Interviewer: A methionine on a helix of the target, the ATP-dependent Clp protease adaptor ClpS from Planctomycetota, lies against both helices of an 81-residue minibinder.

The target is: MTQPTATTNPLSIPRSSATTRPVSTPSTSVTKLPPWKVVLHNDAVNEMEHVVESLCRFARLSVPAATRCTMEAHKKGLSMVLATHREHAELVAEQLTSLSLCVTIEAC

The starting binder is: SLSEEERRRRRRMREVAAEMMRMLEREEEEYDREIEEEYRRRGGRGLEELLRRRRNWHEFIRQMMRMFRSMYEYYRREEEE

Structure prediction before any mutation:
């Protein structure tokens, strides 16, 4: 139970997001309804560390996946974060927007 | 001391940071090639704009590299305990 109390980790990553295994149980992503996708748009305001952390925490991306999304949005203007059922996509988009990220959702 | 599960998790995080740093190096090299190709495609026009874009990308990559380097060092210390 002893945690190191050393200097702050420069990238604050939740333990569940620190594993490279996404934990998701999409109930409708398999076949029947077209998935809704959450799209991250480039912005010049947010620091990249904040973007990566937010994607890990609320879109449940691994660090590599969140990094690729952040780089792709910077390079190409947008990146698809995840595809899931509509209600979940709306929730994730609301959470990310509340953190000042520029995101949209759209039907695939 | 840390549990076995926690040690494995920390080692994985260090390895992820190392992987990210290698990926960032590849992305920087690829973008340099893309810029050179674009300059050639333009017949040599717009050099100032292309150099500005290259510099902005290098700065972006440098910031990400700094972040993952710090992450690597943090988890390297814990592994050596």
């Amino acid at each position: 139970m002893t945690q190191p109390t050393a200097t702050t980790n420069p990238l604050s990553i939740p333990r569940s997001s620190a594993t490279t295994r996404p934990v998701s149980t999409p109930s409708t992503s398999v076949t029947k309804l077209p998935p809704w996708k959450v799209v991250l748009h480039n912005d010049a305001v947010n620091e990249m560390e904040h973007v990566v952390e937010s994607l890990c925490r609320f879109a449940r991306l691994s660090v590599p996946a969140a990094t690729r999304c952040t780089m792709e949005a910077h390079k190409k203007g947008l990146s698809m974060v995840l595809a899931t059922h509509r209600e979940h996509a709306e929730l994730v988009a609301e959470q990310l927007t509340s953190l000042s990220l520029c995101v949209t959702i759209e039907a695939c | 001391s840390l549990s076995e599960e926690e040690r494995r998790r920390r080692r994985r995080m260090r390895e992820v940071a190392a992987e990210m740093m290698r990926m960032l190096e590849r992305e920087e090299e690829e973008y340099d090639r893309e810029i050179e190709e674009e300059y050639r495609r333009r017949g040599g026009r717009g050099l100032e704009e292309l150099l500005r874009r290259r510099r902005n990308w290098h700065e972006f990559i440098r910031q990400m590299m700094r972040m993952f380097r710090s992450m690597y060092e943090y988890y390297r210390r814990e592994e050596e305990e």

What surrounds that methionine?

Designer: The structures here, and every effect on binding, are computed predictions rather than measurements. The residue is target Met71, covered by binder Met23, Leu24 and Glu27 from the first helix and Trp57 and Phe60 from the second. Nearby, binder Glu27 and Glu34 form salt bridges with target Lys75. The binder's ends reach the target's N-terminal stretch.

Interviewer: Are M13W, Y31E, E34I and W57Y together likely to hurt the interaction?

Designer: Yes, predicted binding is far worse, with no reliable pose. In the starting binder, Tyr31, Glu34 and Trp57 all meet target Lys75, while Met13 only grazes target Val63. Disturbing the lysine's partners may be the cause, but no single replacement can be blamed. The starting design remains the current lead.

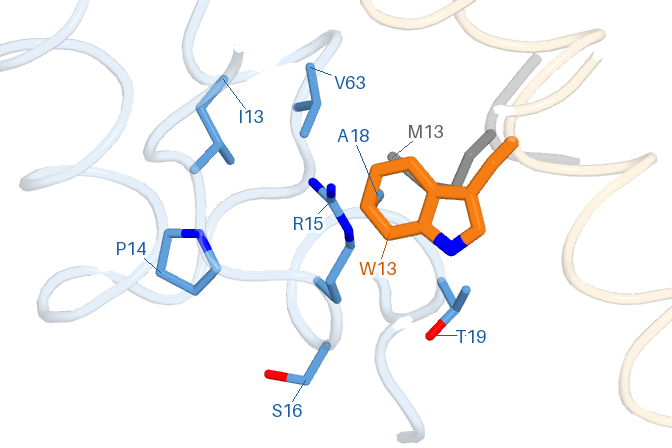
M13W near target Ile13, Arg15 and Val63, with the old side chain gray, the new one orange and target residues blue. In every panel, a dashed line is a polar contact in that particular model; the text counts only contacts that most of the models share.

Interviewer: How does M67L alter the way the binder recognises the target?

Designer: Predicted recognition worsens, so methionine stays. On the binder's second helix, Met67 touches target Leu11 and Glu49, whereas leucine keeps only Glu49. The shorter, branched side chain may lack the reach in this pose.

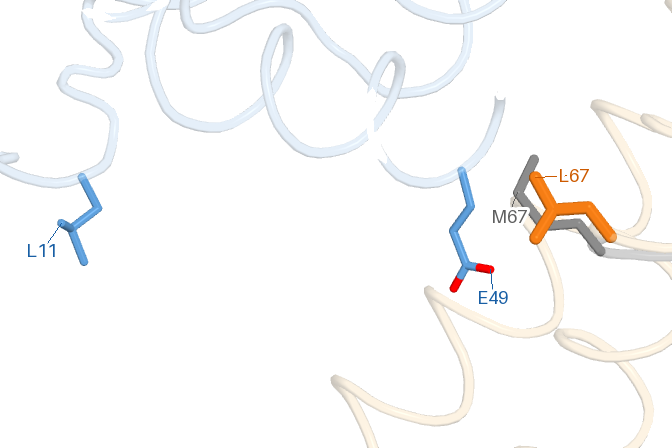
M67L beside target Leu11 and Glu49.

Interviewer: Tell me what Q63K does to affinity.

Designer: It raises predicted affinity, and this variant becomes the current lead. Glutamine and lysine both rest against target Met48 from the second helix, and elsewhere binder Met13 gains contact with target Ile13. A positive charge may suit the neighbourhood of target Glu47 and Glu49, although no new salt bridge appears in this variant.

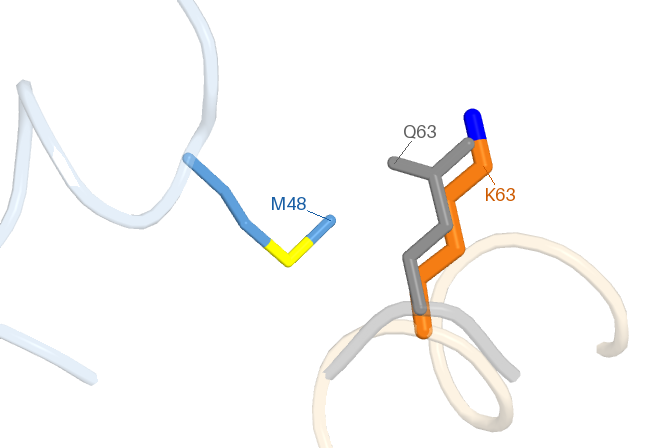
Q63K beside target Met48.

Interviewer: Would M13Q with S70E harm the interaction?

Designer: No, it is predicted to stay about the same, and neither is kept. Binder position 13 lets go of target Ile13 and Ala18, and position 70 leaves target Pro10. The pose shifts, breaking binder Glu6's salt bridge to target Arg15, while binder Met20 reaches target Arg68 and binder Tyr31 hydrogen-bonds to target His74. The gains and losses may cancel.

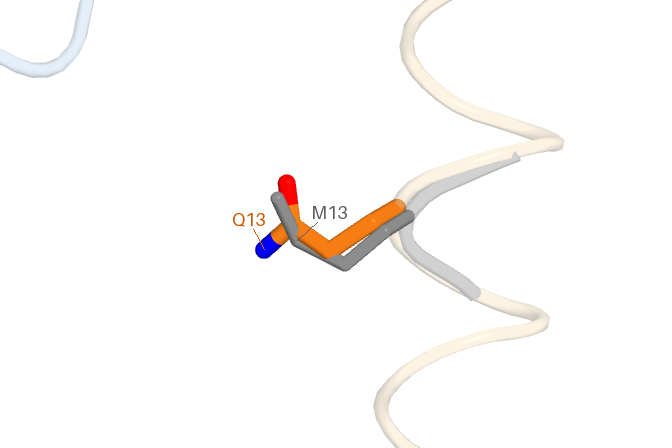
M13Q, with the old binder laid onto the new pose and no target residue close enough to draw.

Interviewer: What happens to recognition with E6S, V16W, M64L and S70A?

Designer: It is predicted to deteriorate sharply, leaving no dependable pose. In the current lead, Glu6 pairs with target Arg15, Val16 meets target Val63, and Ser70 meets target Pro10. Binder Met64 nestles among target Met48, Thr67, Thr70 and Met71. Tryptophan could crowd the valine's spot, or leucine could fit poorly where flexible methionine sits, but these are guesses. The variant is dropped.

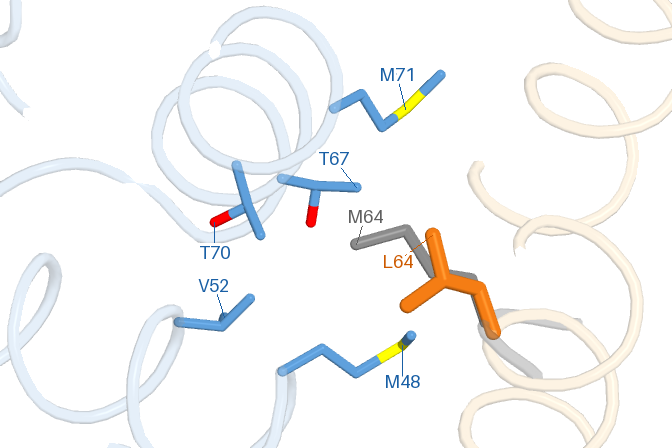
M64L laid onto the earlier pose, among target Met48, Val52, Thr67, Thr70 and Met71.

Interviewer: Where does affinity go with E6N, F60L, Y75R and R77H?

Designer: Far down, in the prediction, so the current lead stands. Binder Phe60 spans target Met48, Thr70, Met71 and His74, but leucine holds only Met48 and His74. The pose moves, and binder positions 6, 75 and 77 lose, respectively, a salt bridge to target Arg15, a hydrogen bond to Asn9 and a faint touch on Thr7. Losing the broad ring plausibly contributes, though it isn't changed alone.

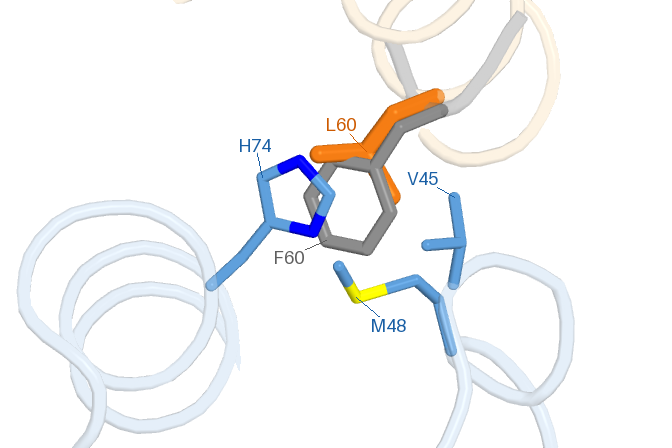
F60L near target Val45, Met48 and His74, with the old binder laid onto the new pose.

Interviewer: Is the interaction likely to suffer from E6L, E27R, E34L and Y75F?

Designer: Yes, modelled binding suffers badly, no clear pose emerges, and none is kept. The leucines remove the charges that pair with target Arg15 and Lys75, and phenylalanine lacks the hydroxyl of binder Tyr75, a residue that hydrogen-bonds to target Asn9. Binder Glu27, which lies on target Met71, turns positive and might repel the nearby Lys75.

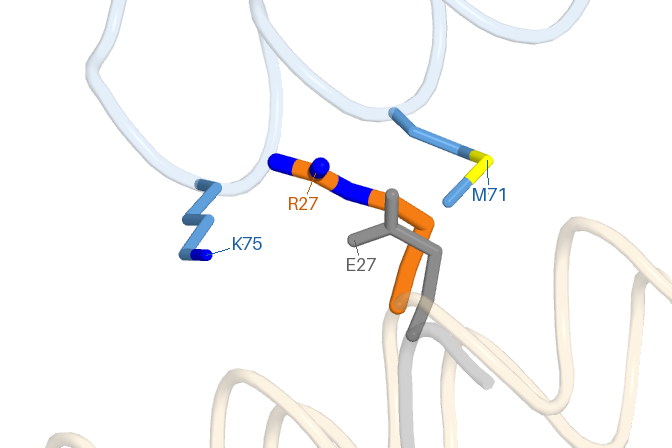
E27R laid onto the earlier pose, beside target Met71 and Lys75.

Interviewer: How do E34K, F60R, M67F and Y74Q affect recognition?

Designer: Computed recognition is much worse, and the binder cannot be placed with confidence. Lysine reverses the charge facing target Lys75, and arginine puts a charge where binder Phe60 covers target Met48 and Met71. Either could be costly. The contacts of binder Met67 with target Leu11 and Glu49, and binder Tyr74 with target Thr7 through Asn9, are also at stake. The current lead holds.

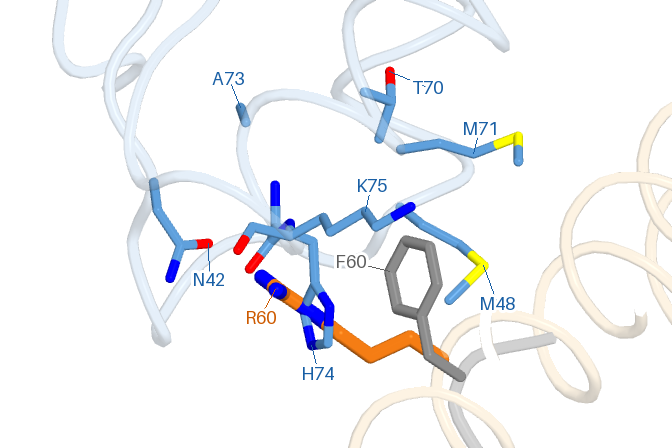
F60R laid onto the earlier pose, near target Met48, Thr70, Met71 and His74.

Interviewer: What do N56W, K63R, M67Y and F68V do to affinity?

Designer: They greatly lower expected affinity and are discarded. Along the current lead's second helix, Asn56 brushes target His74, Lys63 meets target Met48, Met67 meets target Leu11 and Glu49, and Phe68 covers target Val63 and Thr67. Valine may leave a gap while the new aromatics crowd their sites, but there is no trustworthy pose to check.

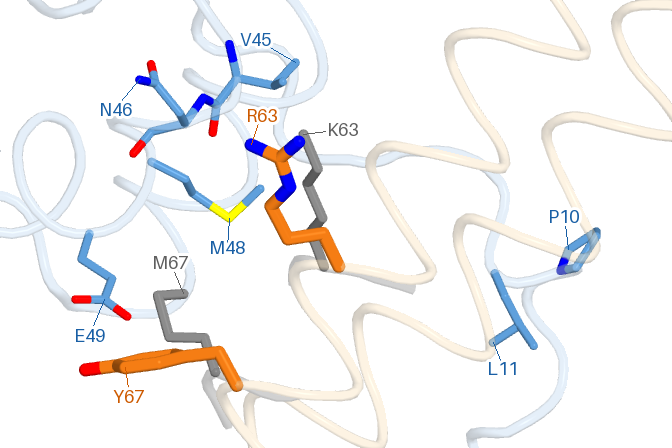
M67Y and K63R near target Pro10, Leu11, Met48 and Glu49.

Interviewer: Are M20Q and E27L likely to weaken the interaction?

Designer: Yes, severely, according to the prediction, which finds no settled pose. Binder Met20 lies on target Pro64 and Thr67, where a polar amide may pack less well. Leucine could still offer the carbon surface that binder Glu27 gives target Met71, but it removes a negative charge near target Lys75. Neither goes forward.

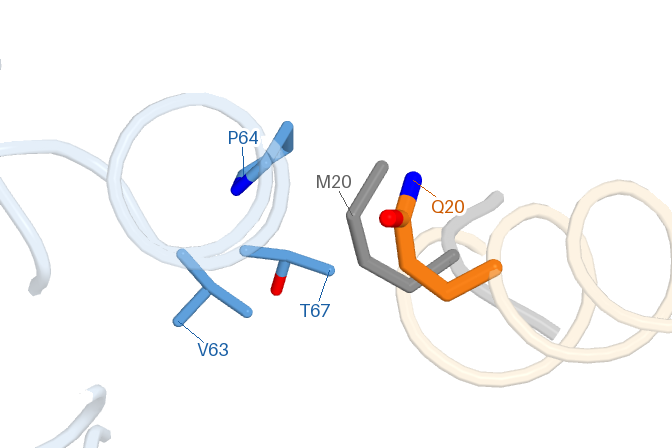
M20Q near target Val63, Pro64 and Thr67.

Interviewer: How does recognition respond to W57F with R77E?

Designer: It is predicted to worsen greatly, so the pair is set aside. Binder Trp57 touches target Met71, His74 and Lys75, and the smaller ring loses His74. Binder position 77 gives up its slight contact with target Thr7. The pose also shifts, breaking the salt bridges from binder Glu6 and Glu34 to target Arg15 and Lys75. Either replacement could be responsible.

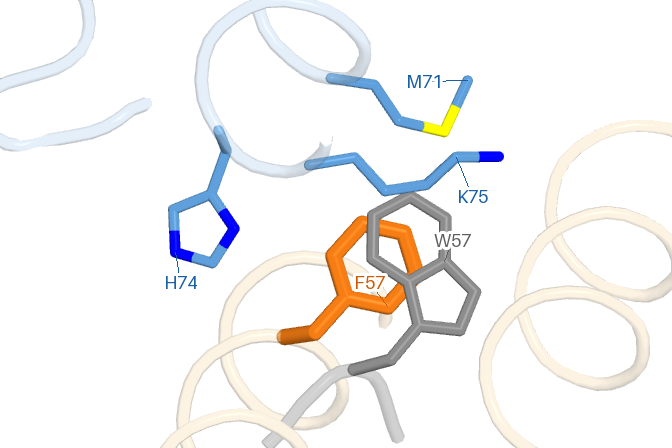
W57F beside target Met71, His74 and Lys75.

Interviewer: Tell me what E59R and M67I do to affinity.

Designer: They raise computed affinity, and both join the current lead. Binder Glu59 has no stable contact, whereas arginine there forms salt bridges with target Glu47 and Glu49. Binder position 67 leaves target Leu11 and Glu49 and merely skims Val63. In the shifted pose, binder Tyr31 hydrogen-bonds to target His74 and binder Trp57 reaches target Met48, while contacts with target Ile13 and Arg15 disappear. Matching the acidic patch is an appealing explanation, but the arginine's effect isn't isolated.

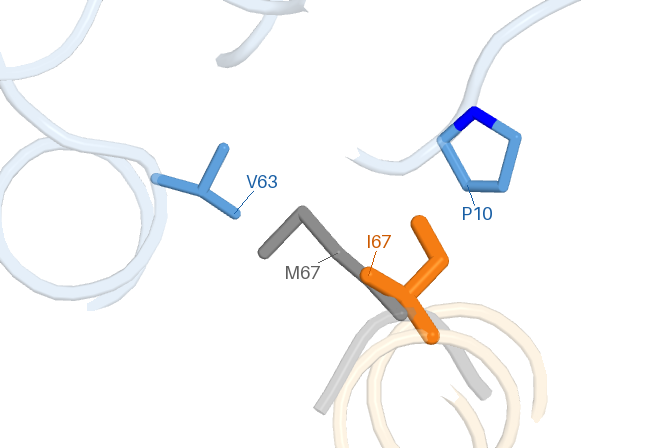
M67I near target Pro10 and Val63, with the old binder laid onto the new pose.

Interviewer: Would L24M, E27D, I67V and F68M hurt the interaction?

Designer: Yes, predicted binding falls steeply, with no convincing pose, and the current lead stays. Its Leu24 and Glu27 touch target Met71, and Glu27 also pairs with target Lys75. Its Phe68 covers target Val63, Pro64 and Thr67, while its Ile67 hardly reaches Val63. Aspartate may be too short, and methionine may not substitute for a flat ring. Conservative replacements can be costly in combination.

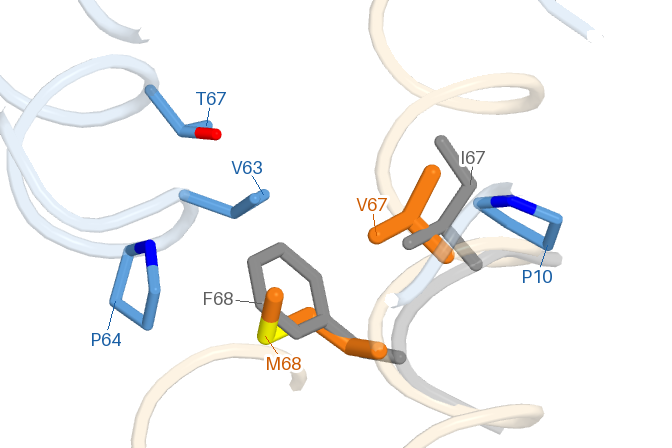
F68M and I67V laid onto the earlier pose, near target Pro10, Val63, Pro64 and Thr67.

Interviewer: How do M23F, W57M, S70E and E78L alter recognition?

Designer: Modelled recognition improves, making this variant the current lead. Binder Phe23 keeps methionine's contact with target Met71 and adds Arg68. Binder Met57 retains target Met48, Met71 and His74 but releases Lys75. Binder positions 70 and 78 have no lasting contact before or after. The ring at 23 may pack more broadly, but the gain belongs to the group. It comes despite binder Leu24 leaving target Met71, and binder Glu34 and Arg59 losing their bridges to target Lys75 and Glu47.

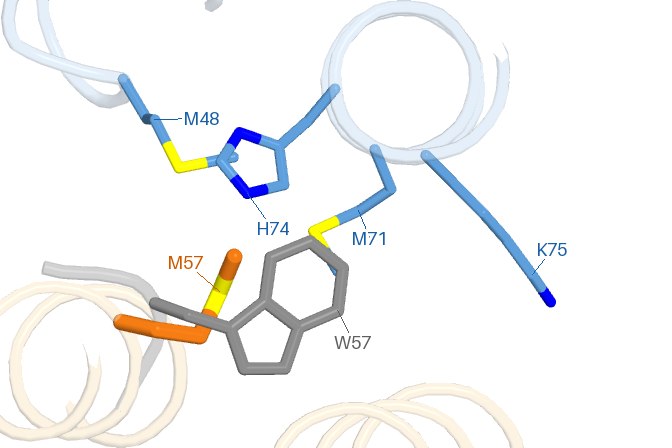
W57M among target Met48, Met71, His74 and Lys75.

Interviewer: Is E36A with L47A likely to impair the interaction?

Designer: No, it is expected to stay about the same. Binder Glu36 on the first helix and Leu47 on the second make no persistent target contact, nor do the alanines, which probably explains it. They aren't adopted.

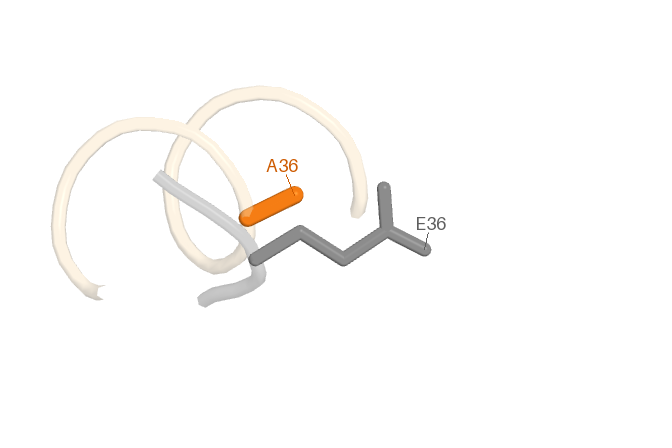
E36A, with no target residue close enough to draw.

Interviewer: What do R76K and E81Q mean for recognition?

Designer: Predicted recognition is essentially unchanged. Binder Arg76, late in the second helix, and Glu81, in the terminal loop, don't engage the target steadily, and neither do their replacements. The current lead is retained.

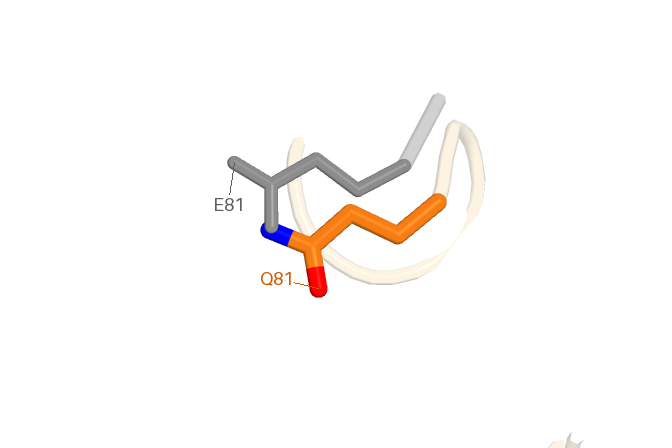
E81Q, with no target residue near enough to show.

Interviewer: Which design comes out best overall?

Designer: The one carrying M23F, W57M, E59R, Q63K, M67I, S70E and E78L. Its predicted binding is far better than the starting binder's, and its interface is modelled with confidence.

Its sequence is: SLSEEERRRRRRMREVAAEMMRFLEREEEEYDREIEEEYRRRGGRGLEELLRRRRNMHRFIRKMMRIFREMYEYYRRLEEE

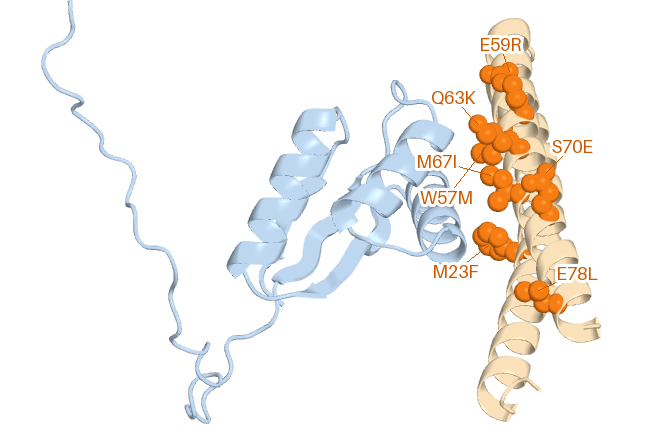
The whole final complex, with the target pale blue, the binder pale orange and side chains that differ from the start as orange spheres.

Interviewer: What does this target want from a binder?

Designer: The predictions favor a nonpolar centre of aromatic rings and flexible methionines. Binder Phe23, Met57 and Phe60 surround target Met71, with the latter two also covering target Met48. Position 57 need not be aromatic, though reaching target His74 may matter. Binder Val16, Met20, Met64 and Phe68 cover the patch formed by target Val63, Pro64 and Thr67.

Around that centre they favor complementary charges. Binder Glu19 pairs with target Arg68, and binder Glu27 and Glu30 with target Lys75. Positive side chains at binder positions 59 and 63 suit the area around target Glu49, with Q63K the only gain shown by a lone replacement. Contacts with the target's N-terminal stretch appear dispensable in the final pose.

The predictions argue against shrinking binder Phe60 or Phe68, making Met20 polar, or changing the length or charge of Glu27, although each of those warnings comes from variants with several replacements at once.